Antibody variants against an archaeal response regulator receiver protein

The target is a response regulator receiver protein from Archaea, and the binder is an antibody Fv with a heavy chain (HC) and a light chain (LC).

Target sequence: MKVLVVDDAPFILRALRDSLEARGFEIHEAQSGEEALSAYRDIRPDVVLMDILMPGMNGISVTREIMNIDPSANIIVITAIGKPGLEKECMDAGAKGFILKPFRMRDLLDLIDSLGKGR

Starting design: VH: EVQLVQSGAEVKKPGSSVKVSCKASGGIFGWDVISWVRQAPGQGLEWMGGILMGFDSANYAQKFQGRVTITADESTSTAYMELSSLRSEDTAVYYCARDDLLKGPNSEISWGQGTLVTVSS VL: NFMLTQPHSVSESPGKTVTISCTRSSGSIGSNYVYWYQQRPGSAPTTVIYRNSNRPSGVPDRFSGSIDSSSNSASLTISGLKTEDEADYYCQSYDRSAYSLVFGGGTKLTVL

Predicted structure:
Amino acid sequence: MKVLVVDDAPFILRALRDSLEARGFEIHEAQSGEEALSAYRDIRPDVVLMDILMPGMNGISVTREIMNIDPSANIIVITAIGKPGLEKECMDAGAKGFILKPFRMRDLLDLIDSLGKGR
Amino acid sequence: EVQLVQSGAEVKKPGSSVKVSCKASGGIFGWDVISWVRQAPGQGLEWMGGILMGFDSANYAQKFQGRVTITADESTSTAYMELSSLRSEDTAVYYCARDDLLKGPNSEISWGQGTLVTVSS
Amino acid sequence: NFMLTQPHSVSESPGKTVTISCTRSSGSIGSNYVYWYQQRPGSAPTTVIYRNSNRPSGVPDRFSGSIDSSSNSASLTISGLKTEDEADYYCQSYDRSAYSLVFGGGTKLTVL
């Protein structure tokens, strides 16, 4: 199963990559919204982990653009401290999951498994 | 306000190891990054490595791989940097720096006061 | 794997404006946030600019940060120079491919 991880923090990218590869996922990384869109077109990942706080294009807009490219995309939004209405805004943009930082890797892996196994 | 307080100065012999501590007064939480940066006399800042708390995930500069180990203890809000096989060129001030990734666009970098490590015979 | 290049030294008179450049050797300067640190002699560094252009609380608004894509560089600009601004200044960014931080070589600012 292919996973695209979109986050601008190198330590987070490395931690997620190591954890997901240990479970047999094929990991691709993007550090910006523009890179994420290009990677999505090229890779067509089974799941996208999307941080909405990035330099340049925000992750909600990137989520919406991916949904325009592929309406079946499985996007999990990862965000620090939520505010009222933020989860709804992400889900309205097409996200299929929403998780607050900080999270336990087990909880993220369970969510990925629930979306990536959809057959 | 979070302050980073480091352990005191050390004098070491070549070939030994040093372990420097960095304690955060407001706690180190699961998404803090603690970096270790050193500065030799009259030289610039050199990143050695860092640890993402909660993931037990450390990254090291290639120059220091094999000699440096960075760890943390969340229960005491303390990060550690251990440098082995010390040489005279390792004489430097060692700083810890904290990036609180949960603050998103408002994330700043805080610095510890520095720890002088002198390597001499 | 990139380098950040800064001038070794700059000098300017009190009340004037100085700009310190930080040029990225490969890849785009805009791909990763740039931070600026001030270090006075004998002291630990302190952050004066974070995430390209933001000032921490307590840093005067005469300090500003910017990004220039055409020269592939970041800049720290200090206006209304004061003698207390005399320090070493470092830029820093992230290297995604190496999961690491990259520091510029540092710039000594002399206020004469």

The site centres on a target helix that presents nonpolar Pro10, Phe11, Ile12 and Ala15 alongside charged Arg14, Arg17 and Asp18. Neighbouring target loops add Asp8, Gln31 and the stretch from Lys101 to Phe103. Numbering is sequential along each chain and follows no antibody scheme.

All structures and outcomes here come from computation, not from experiment. Each mutant is made from, and compared with, the baseline, meaning the best design so far.

Mutant 1. What does LC p.Tyr99Glu, in CDR-L3, do to the starting design?

Prediction: It ranks far better and becomes the baseline. The tyrosine lies against target Pro10, Leu13 and Arg14 and hydrogen-bonds to Glu29. Glutamate trades these contacts for salt bridges with target Arg14 and Arg17. Elsewhere, LC Tyr33 gains a hydrogen bond to target Asp8, while some HC packing on target Phe11 is lost. Matching the charge of the two arginines appears to outweigh the lost packing.

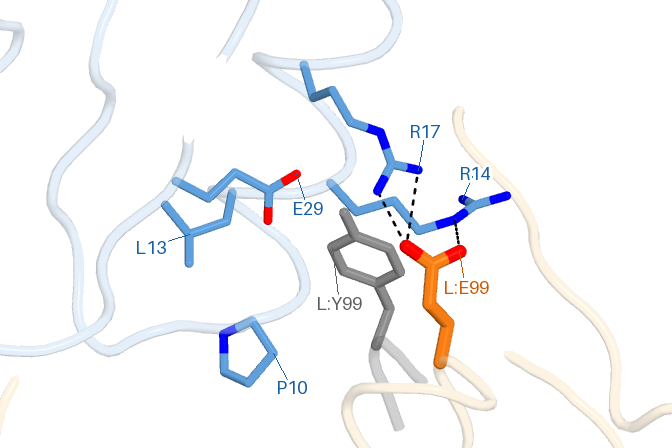
LC p.Tyr99Glu, with the old side chain in gray, the new one in orange and target Pro10, Leu13, Arg14, Arg17 and Glu29 in blue. Only one of the repeated predictions is pictured each time, with dashes for its possible hydrogen bonds; the text follows the consensus of the predictions, so the two can differ.

Mutant 2. How does HC p.Trp31Ile, in CDR-H1, fare?

Prediction: By the model, it is less likely to bind. Tryptophan spans target Ile12, Lys101, Pro102 and Phe103, whereas isoleucine reaches only Lys101 and Pro102. HC Phe55 picks up target Phe103, but HC Leu102 loses target Pro102. The broad indole ring probably covers this surface in a way that a smaller aliphatic group cannot.

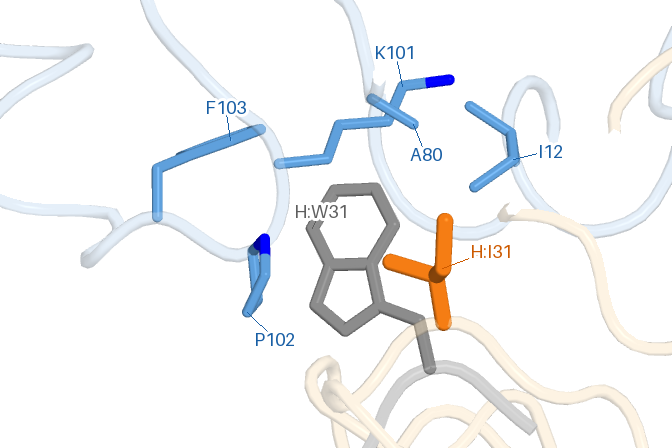
HC p.Trp31Ile beside target Ile12, Lys101, Pro102 and Phe103.

Mutant 3. What follows from LC p.Arg51Tyr/p.Tyr94Leu/p.Glu99Trp?

Prediction: This mutant ranks far worse. In the baseline, LC Arg51 pairs with target Asp8, LC Tyr94 rests on target Pro10, and LC Glu99 pairs with target Arg14 and Arg17. The model cannot place the mutant reliably, so its contacts are unknown. Removing both charged side chains is a plausible cause, though no change is isolated.

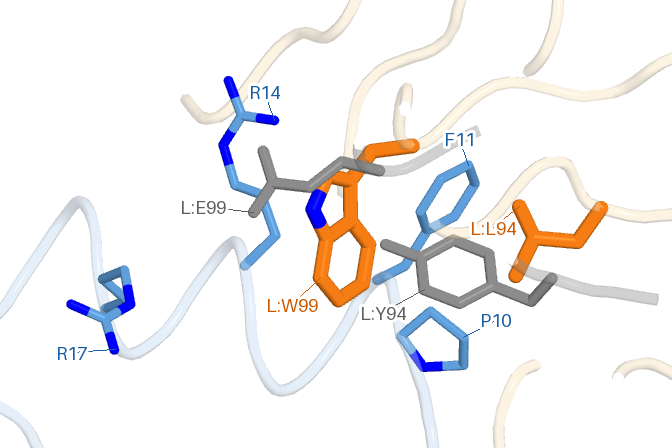
LC p.Tyr94Leu/p.Glu99Trp with target Pro10, Phe11, Arg14 and Arg17.

Mutant 4. Where does LC p.Leu101Tyr, in CDR-L3, rank?

Prediction: It ranks about the same and is not kept. Leucine only grazes target Phe11, while tyrosine packs against it, and HC Trp47, Leu52 and Asn59 regain their contact with that ring. The contacts do not explain why this fuller packing brings no gain.

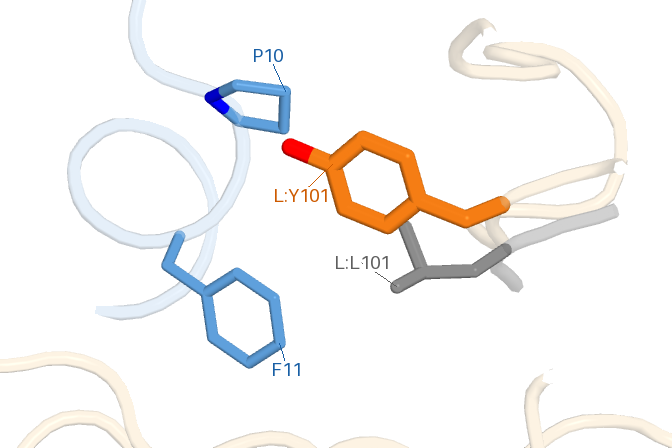
LC p.Leu101Tyr next to target Pro10 and Phe11.

Mutant 5. What happens with HC p.Leu52Phe/p.Ser57Asp and LC p.Asn32Arg/p.Leu101Tyr?

Prediction: The model finds it more likely to bind, and all four changes enter the baseline. In CDR-H2, HC Phe52 packs against target Phe11, Ile12 and Ala15, which leucine only brushes. HC Asp57 replaces serine's faint contacts with a salt bridge to target Arg14 and packing on Ala15 and Asp18, although Asp18 carries the same charge.

LC Arg32 keeps the hydrogen bond to target Gln31 and adds packing there, and LC Tyr101 meets target Phe11. A snugger aromatic enclosure of the helix may account for the gain, but the credit cannot be assigned to one change.

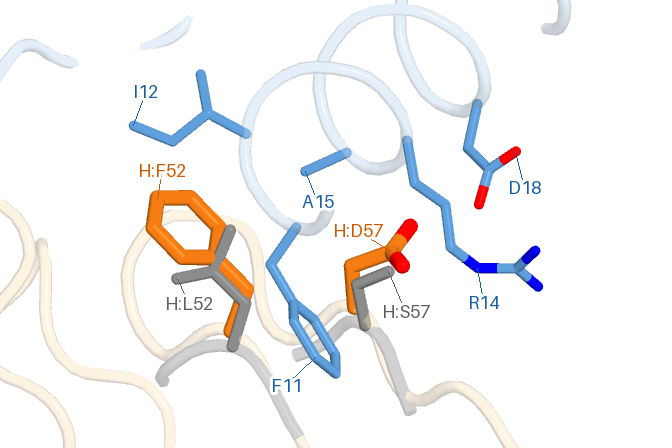
HC p.Leu52Phe/p.Ser57Asp with target Phe11, Ile12, Arg14, Ala15 and Asp18.

Mutant 6. How does HC p.Trp31Leu compare with this baseline?

Prediction: It ranks far worse. Tryptophan covers target Lys101, Pro102 and Phe103, but leucine holds only Pro102, and the antibody shifts on the target. HC Lys103 gains salt bridges to target Asp7, Asp8 and Asp51, while HC Trp47 leaves target Phe11 and HC Phe55 leaves target Leu16 and Phe103. Together with mutant 2, this suggests that the large ring is an anchor whose loss the new charge pairs do not repay.

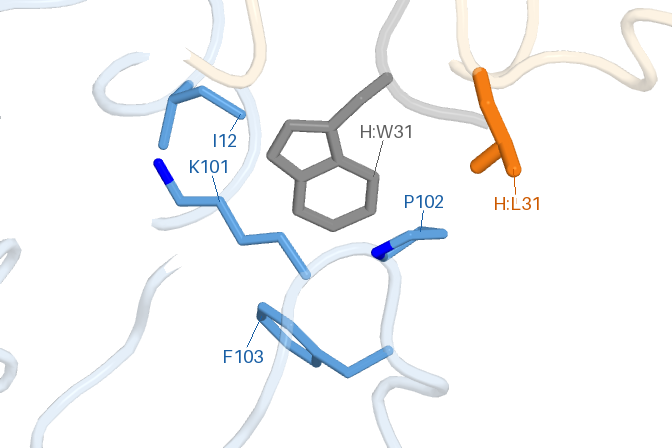
HC p.Trp31Leu near target Ile12, Lys101, Pro102 and Phe103.

Mutant 7. What is the effect of HC p.Asp57Trp/p.Pro105Met with LC p.Tyr94Val/p.Glu99Trp?

Prediction: Binding is far less likely, by the model, and no dependable arrangement of the complex emerges. The changes remove both acids that pair with target Arg14, the ring on target Pro10, and a CDR-H3 proline that skims target Leu53. Lost charge pairing and added bulk could both contribute.

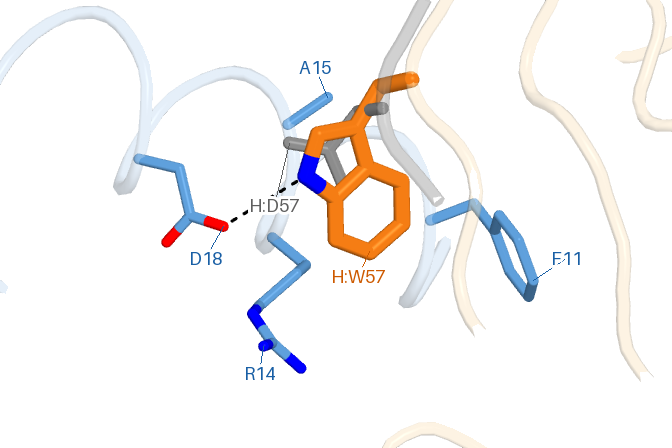
HC p.Asp57Trp with target Phe11, Arg14, Ala15 and Asp18.

Mutant 8. How do HC p.Asp57Ser/p.Asn106Gly and LC p.Glu99Arg do together?

Prediction: The combination ranks worse. HC Ser57 keeps contact with target Ala15 but lacks the salt bridge to Arg14, and HC position 106 has no lasting contact before or after. LC Arg99 puts a positive charge beside target Arg14, where glutamate bridges both Arg14 and Arg17. That reversal is the likeliest cause, although it is not tested alone.

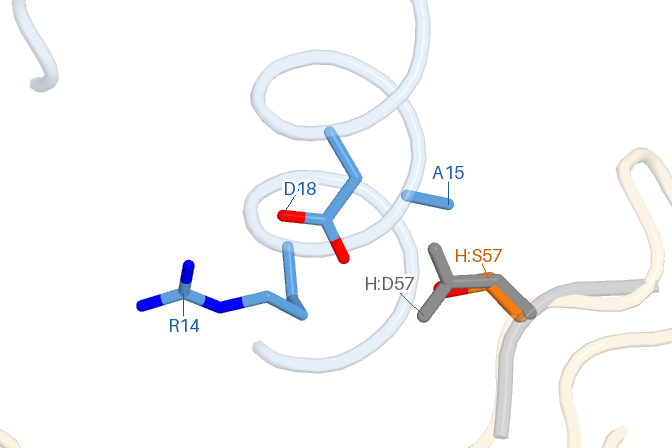
HC p.Asp57Ser beside target Arg14, Ala15 and Asp18.

Mutant 9. What comes of HC p.Ile51Arg/p.Phe55Trp with LC p.Tyr33Phe/p.Tyr94Phe?

Prediction: The model rates it less likely to bind. HC Trp55 keeps target Ala15, Phe103 and Met105 but loses Leu16. HC Arg51, like isoleucine, hardly reaches target Phe11. The ring at LC position 33 moves from target Pro55 to Asp8, and LC Phe94 stays on target Pro10. HC Ala58 also gains a backbone hydrogen bond to target Arg14. A poorer fit at HC 55, or a charge at the usually inward-facing HC 51, might explain the decline.

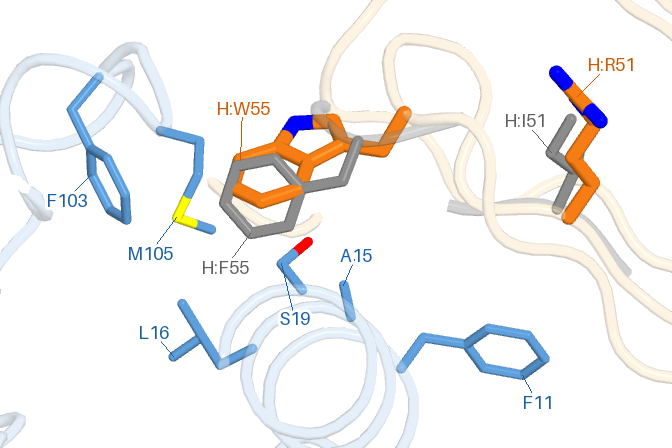
HC p.Ile51Arg/p.Phe55Trp among target Phe11, Ala15, Leu16, Phe103 and Met105.

Mutant 10. Where do HC p.Asp57Arg/p.Asn59Trp and LC p.Tyr94Trp leave the design?

Prediction: It ranks worse. HC Arg57 gives up the salt bridge to target Arg14 and only skirts Asp18 and Ser19. HC Trp59 retains asparagine's packing on target Phe11 and Arg14, adding Ala15 and a hydrogen bond to Asp18. LC Trp94 reaches target Phe11 as well as Pro10, while LC Arg96 loses its packing on target Gln31. The larger rings may crowd the helix, but the contacts give no clear cause.

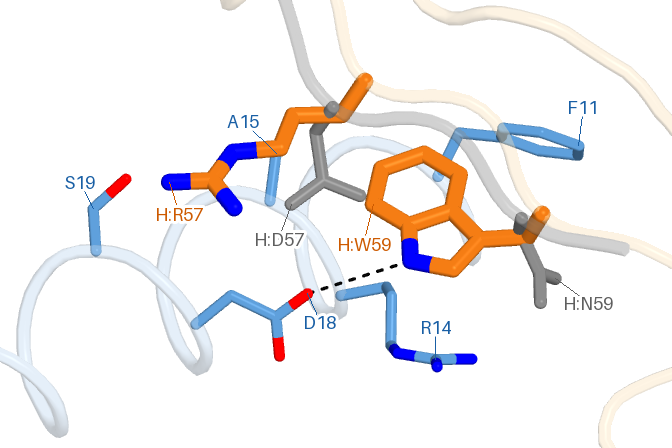
HC p.Asp57Arg/p.Asn59Trp with target Phe11, Arg14, Ala15, Asp18 and Ser19.

Mutant 11. What about HC p.Val33Ile/p.Phe52Ser/p.Leu102His with LC p.Tyr94Asp?

Prediction: The result ranks far worse, with no trustworthy placement on the target. In the baseline, HC Val33 and Phe52 sit against target Phe11, HC Leu102 against target Lys101 and Pro102, and LC Tyr94 against target Pro10. Three of these packing residues become more polar, which probably suits this largely nonpolar surface poorly.

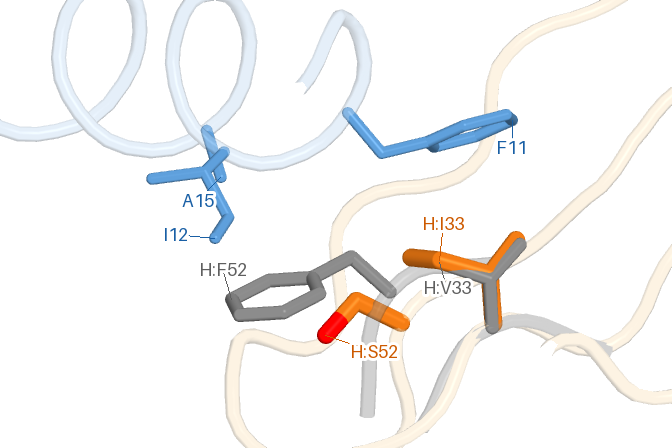
HC p.Val33Ile/p.Phe52Ser, laid onto the baseline's pose, with target Phe11, Ile12 and Ala15.

Mutant 12. How does the model judge HC p.Phe55Met with LC p.Tyr33Val/p.Glu99Asp?

Prediction: It judges the mutant far less likely to bind. HC Met55 holds target Ala15 and Met105 but loses Leu16 and Phe103. LC Val33 touches target Asp8 in place of Pro55. LC Asp99 preserves the salt bridges to target Arg14 and Arg17, so the two lost aromatic rings are the more obvious suspects, though the shorter acid may also matter.

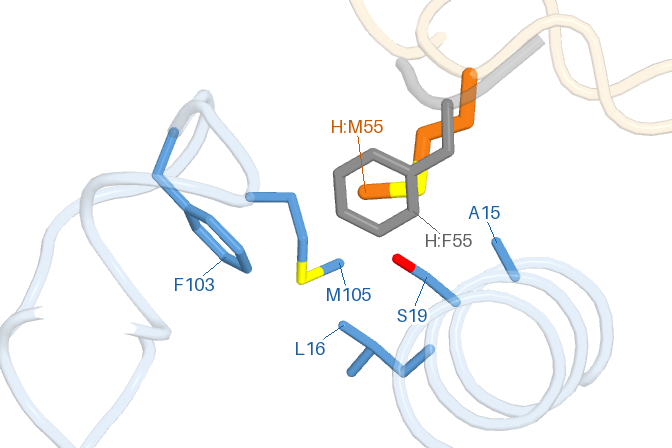
HC p.Phe55Met near target Ala15, Leu16, Phe103 and Met105.

Mutant 13. What results from HC p.Met53Pro/p.Asp57Ser with LC p.Arg32Asn?

Prediction: It ranks better and becomes the baseline. Two of the changes restore starting residues. HC Ser57 rests on target Ala15, giving up the bridge to Arg14 but also the like charge beside Asp18. LC Asn32 keeps the hydrogen bond to target Gln31 without arginine's packing, and neighbouring LC Tyr33 now packs against and hydrogen-bonds to target Asp8.

Neither methionine nor proline at HC 53 contacts the target consistently, so any benefit there may come from stiffening CDR-H2. The contributions cannot be separated, but this design evidently does without two of the changes from mutant 5.

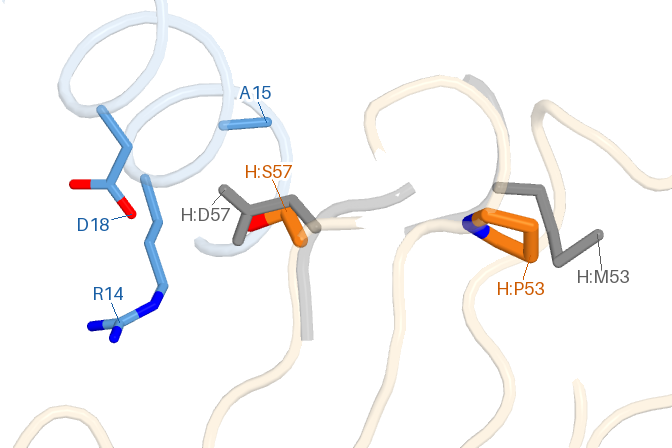
HC p.Met53Pro/p.Asp57Ser with target Arg14, Ala15 and Asp18.

Mutant 14. What does HC p.Leu102Ile, in CDR-H3, do?

Prediction: By the model, it is about as likely to bind, and leucine stays. Both isomers lie against target Lys101 and Pro102, which suggests that this contact tolerates either branching pattern.

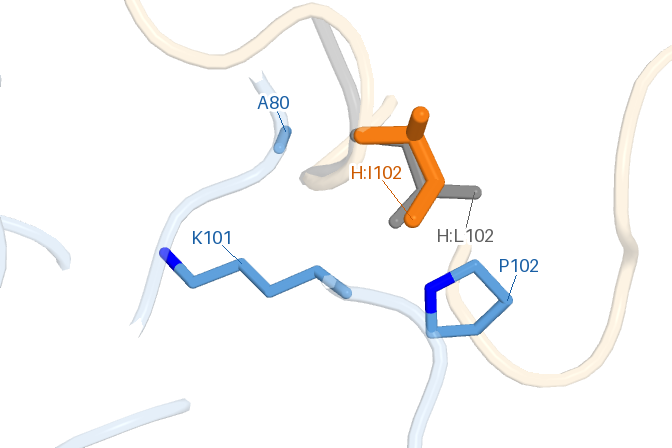
HC p.Leu102Ile beside target Ala80, Lys101 and Pro102.

Mutant 15. How does HC p.Phe52Leu with LC p.Asn32Ser/p.Ala98Leu/p.Glu99Tyr rank?

Prediction: It ranks far worse. HC Leu52 keeps target Phe11 and Ile12 but loses Ala15, LC Ser32 loses the hydrogen bond to target Gln31, and LC position 98 makes no stable contact either way. LC Tyr99 packs broadly and hydrogen-bonds to target Arg17 and Glu29, yet forms no salt bridges. Mutant 1 isolates the opposite swap, so losing the glutamate probably explains much of the drop.

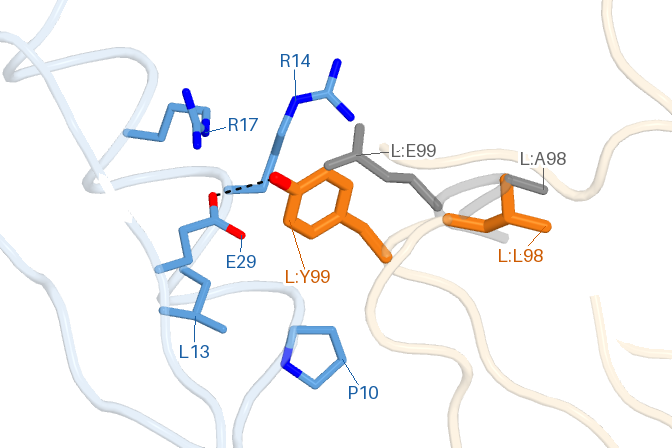
LC p.Ala98Leu/p.Glu99Tyr with target Pro10, Leu13, Arg14, Arg17 and Glu29.

Mutant 16. What is the outcome of HC p.Ile28Phe, in CDR-H1?

Prediction: The ranking is essentially unchanged, and the baseline stands. Phenylalanine lies against target Pro102, which isoleucine scarcely reaches. HC Trp31 and Leu102 already cover that proline, so further contact may add little.

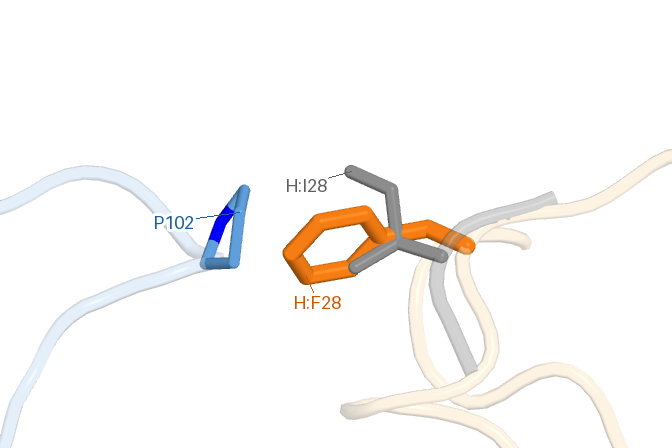
HC p.Ile28Phe next to target Pro102.

Mutant 17. How does HC p.Phe52Trp/p.Asn59Gln/p.Leu101Val with LC p.Tyr94Val fare?

Prediction: It is far less likely to bind, by the model, which finds no convincing bound structure. All four baseline residues contact the target helix: HC Phe52 at target Phe11, Ile12 and Ala15, HC Asn59 at target Phe11 and Arg14, HC Leu101 at target Ile12, and LC Tyr94 at target Pro10. Resizing them together probably spoils a close fit.

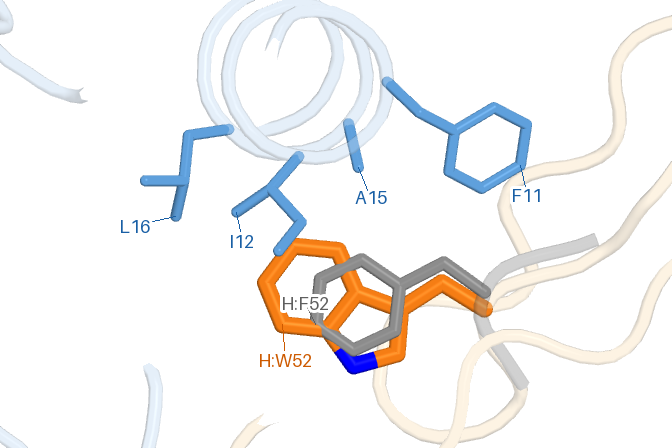
HC p.Phe52Trp with target Phe11, Ile12, Ala15 and Leu16.

The best design overall is mutant 13, which differs from the start by HC p.Leu52Phe/p.Met53Pro and LC p.Tyr99Glu/p.Leu101Tyr. It ranks far better than the start, and its interface is predicted with confidence.

Final design: VH: EVQLVQSGAEVKKPGSSVKVSCKASGGIFGWDVISWVRQAPGQGLEWMGGIFPGFDSANYAQKFQGRVTITADESTSTAYMELSSLRSEDTAVYYCARDDLLKGPNSEISWGQGTLVTVSS VL: NFMLTQPHSVSESPGKTVTISCTRSSGSIGSNYVYWYQQRPGSAPTTVIYRNSNRPSGVPDRFSGSIDSSSNSASLTISGLKTEDEADYYCQSYDRSAESYVFGGGTKLTVL

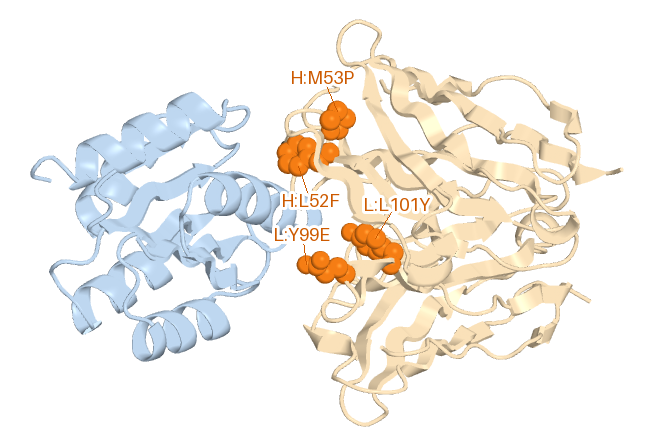
The whole final complex, with the target in pale blue, the binder in pale orange and side chains that differ from the start as orange spheres.

Against this target, the predictions most clearly favor glutamate at LC 99, facing target Arg14 and Arg17, and tryptophan at HC 31, across target Lys101 to Phe103. Single changes support both. They also favor a largely aromatic enclosure of the target helix, although that evidence comes from combined changes: HC Phe52, Val33 and Trp47 with LC Tyr101 around target Phe11, HC Phe55 on target Ala15, Leu16 and Met105, and LC Tyr94 on target Pro10.

Around this core, the favored design keeps a small neutral serine at HC 57 and a set of matched polar partners: HC Asn59 for target Arg14, LC Asn32 for target Gln31, LC Tyr33 and Arg51 for target Asp8, and LC Arg96 for target Glu35.

The predictions disfavor smaller aliphatic residues at HC 31 and aromatic or positive ones at LC 99. Every combination that replaces HC Phe52 or Phe55 ranks worse, and every one that removes the ring at LC 94 lacks a reliable pose. Extra packing or an extra salt bridge does not by itself ensure a better rank.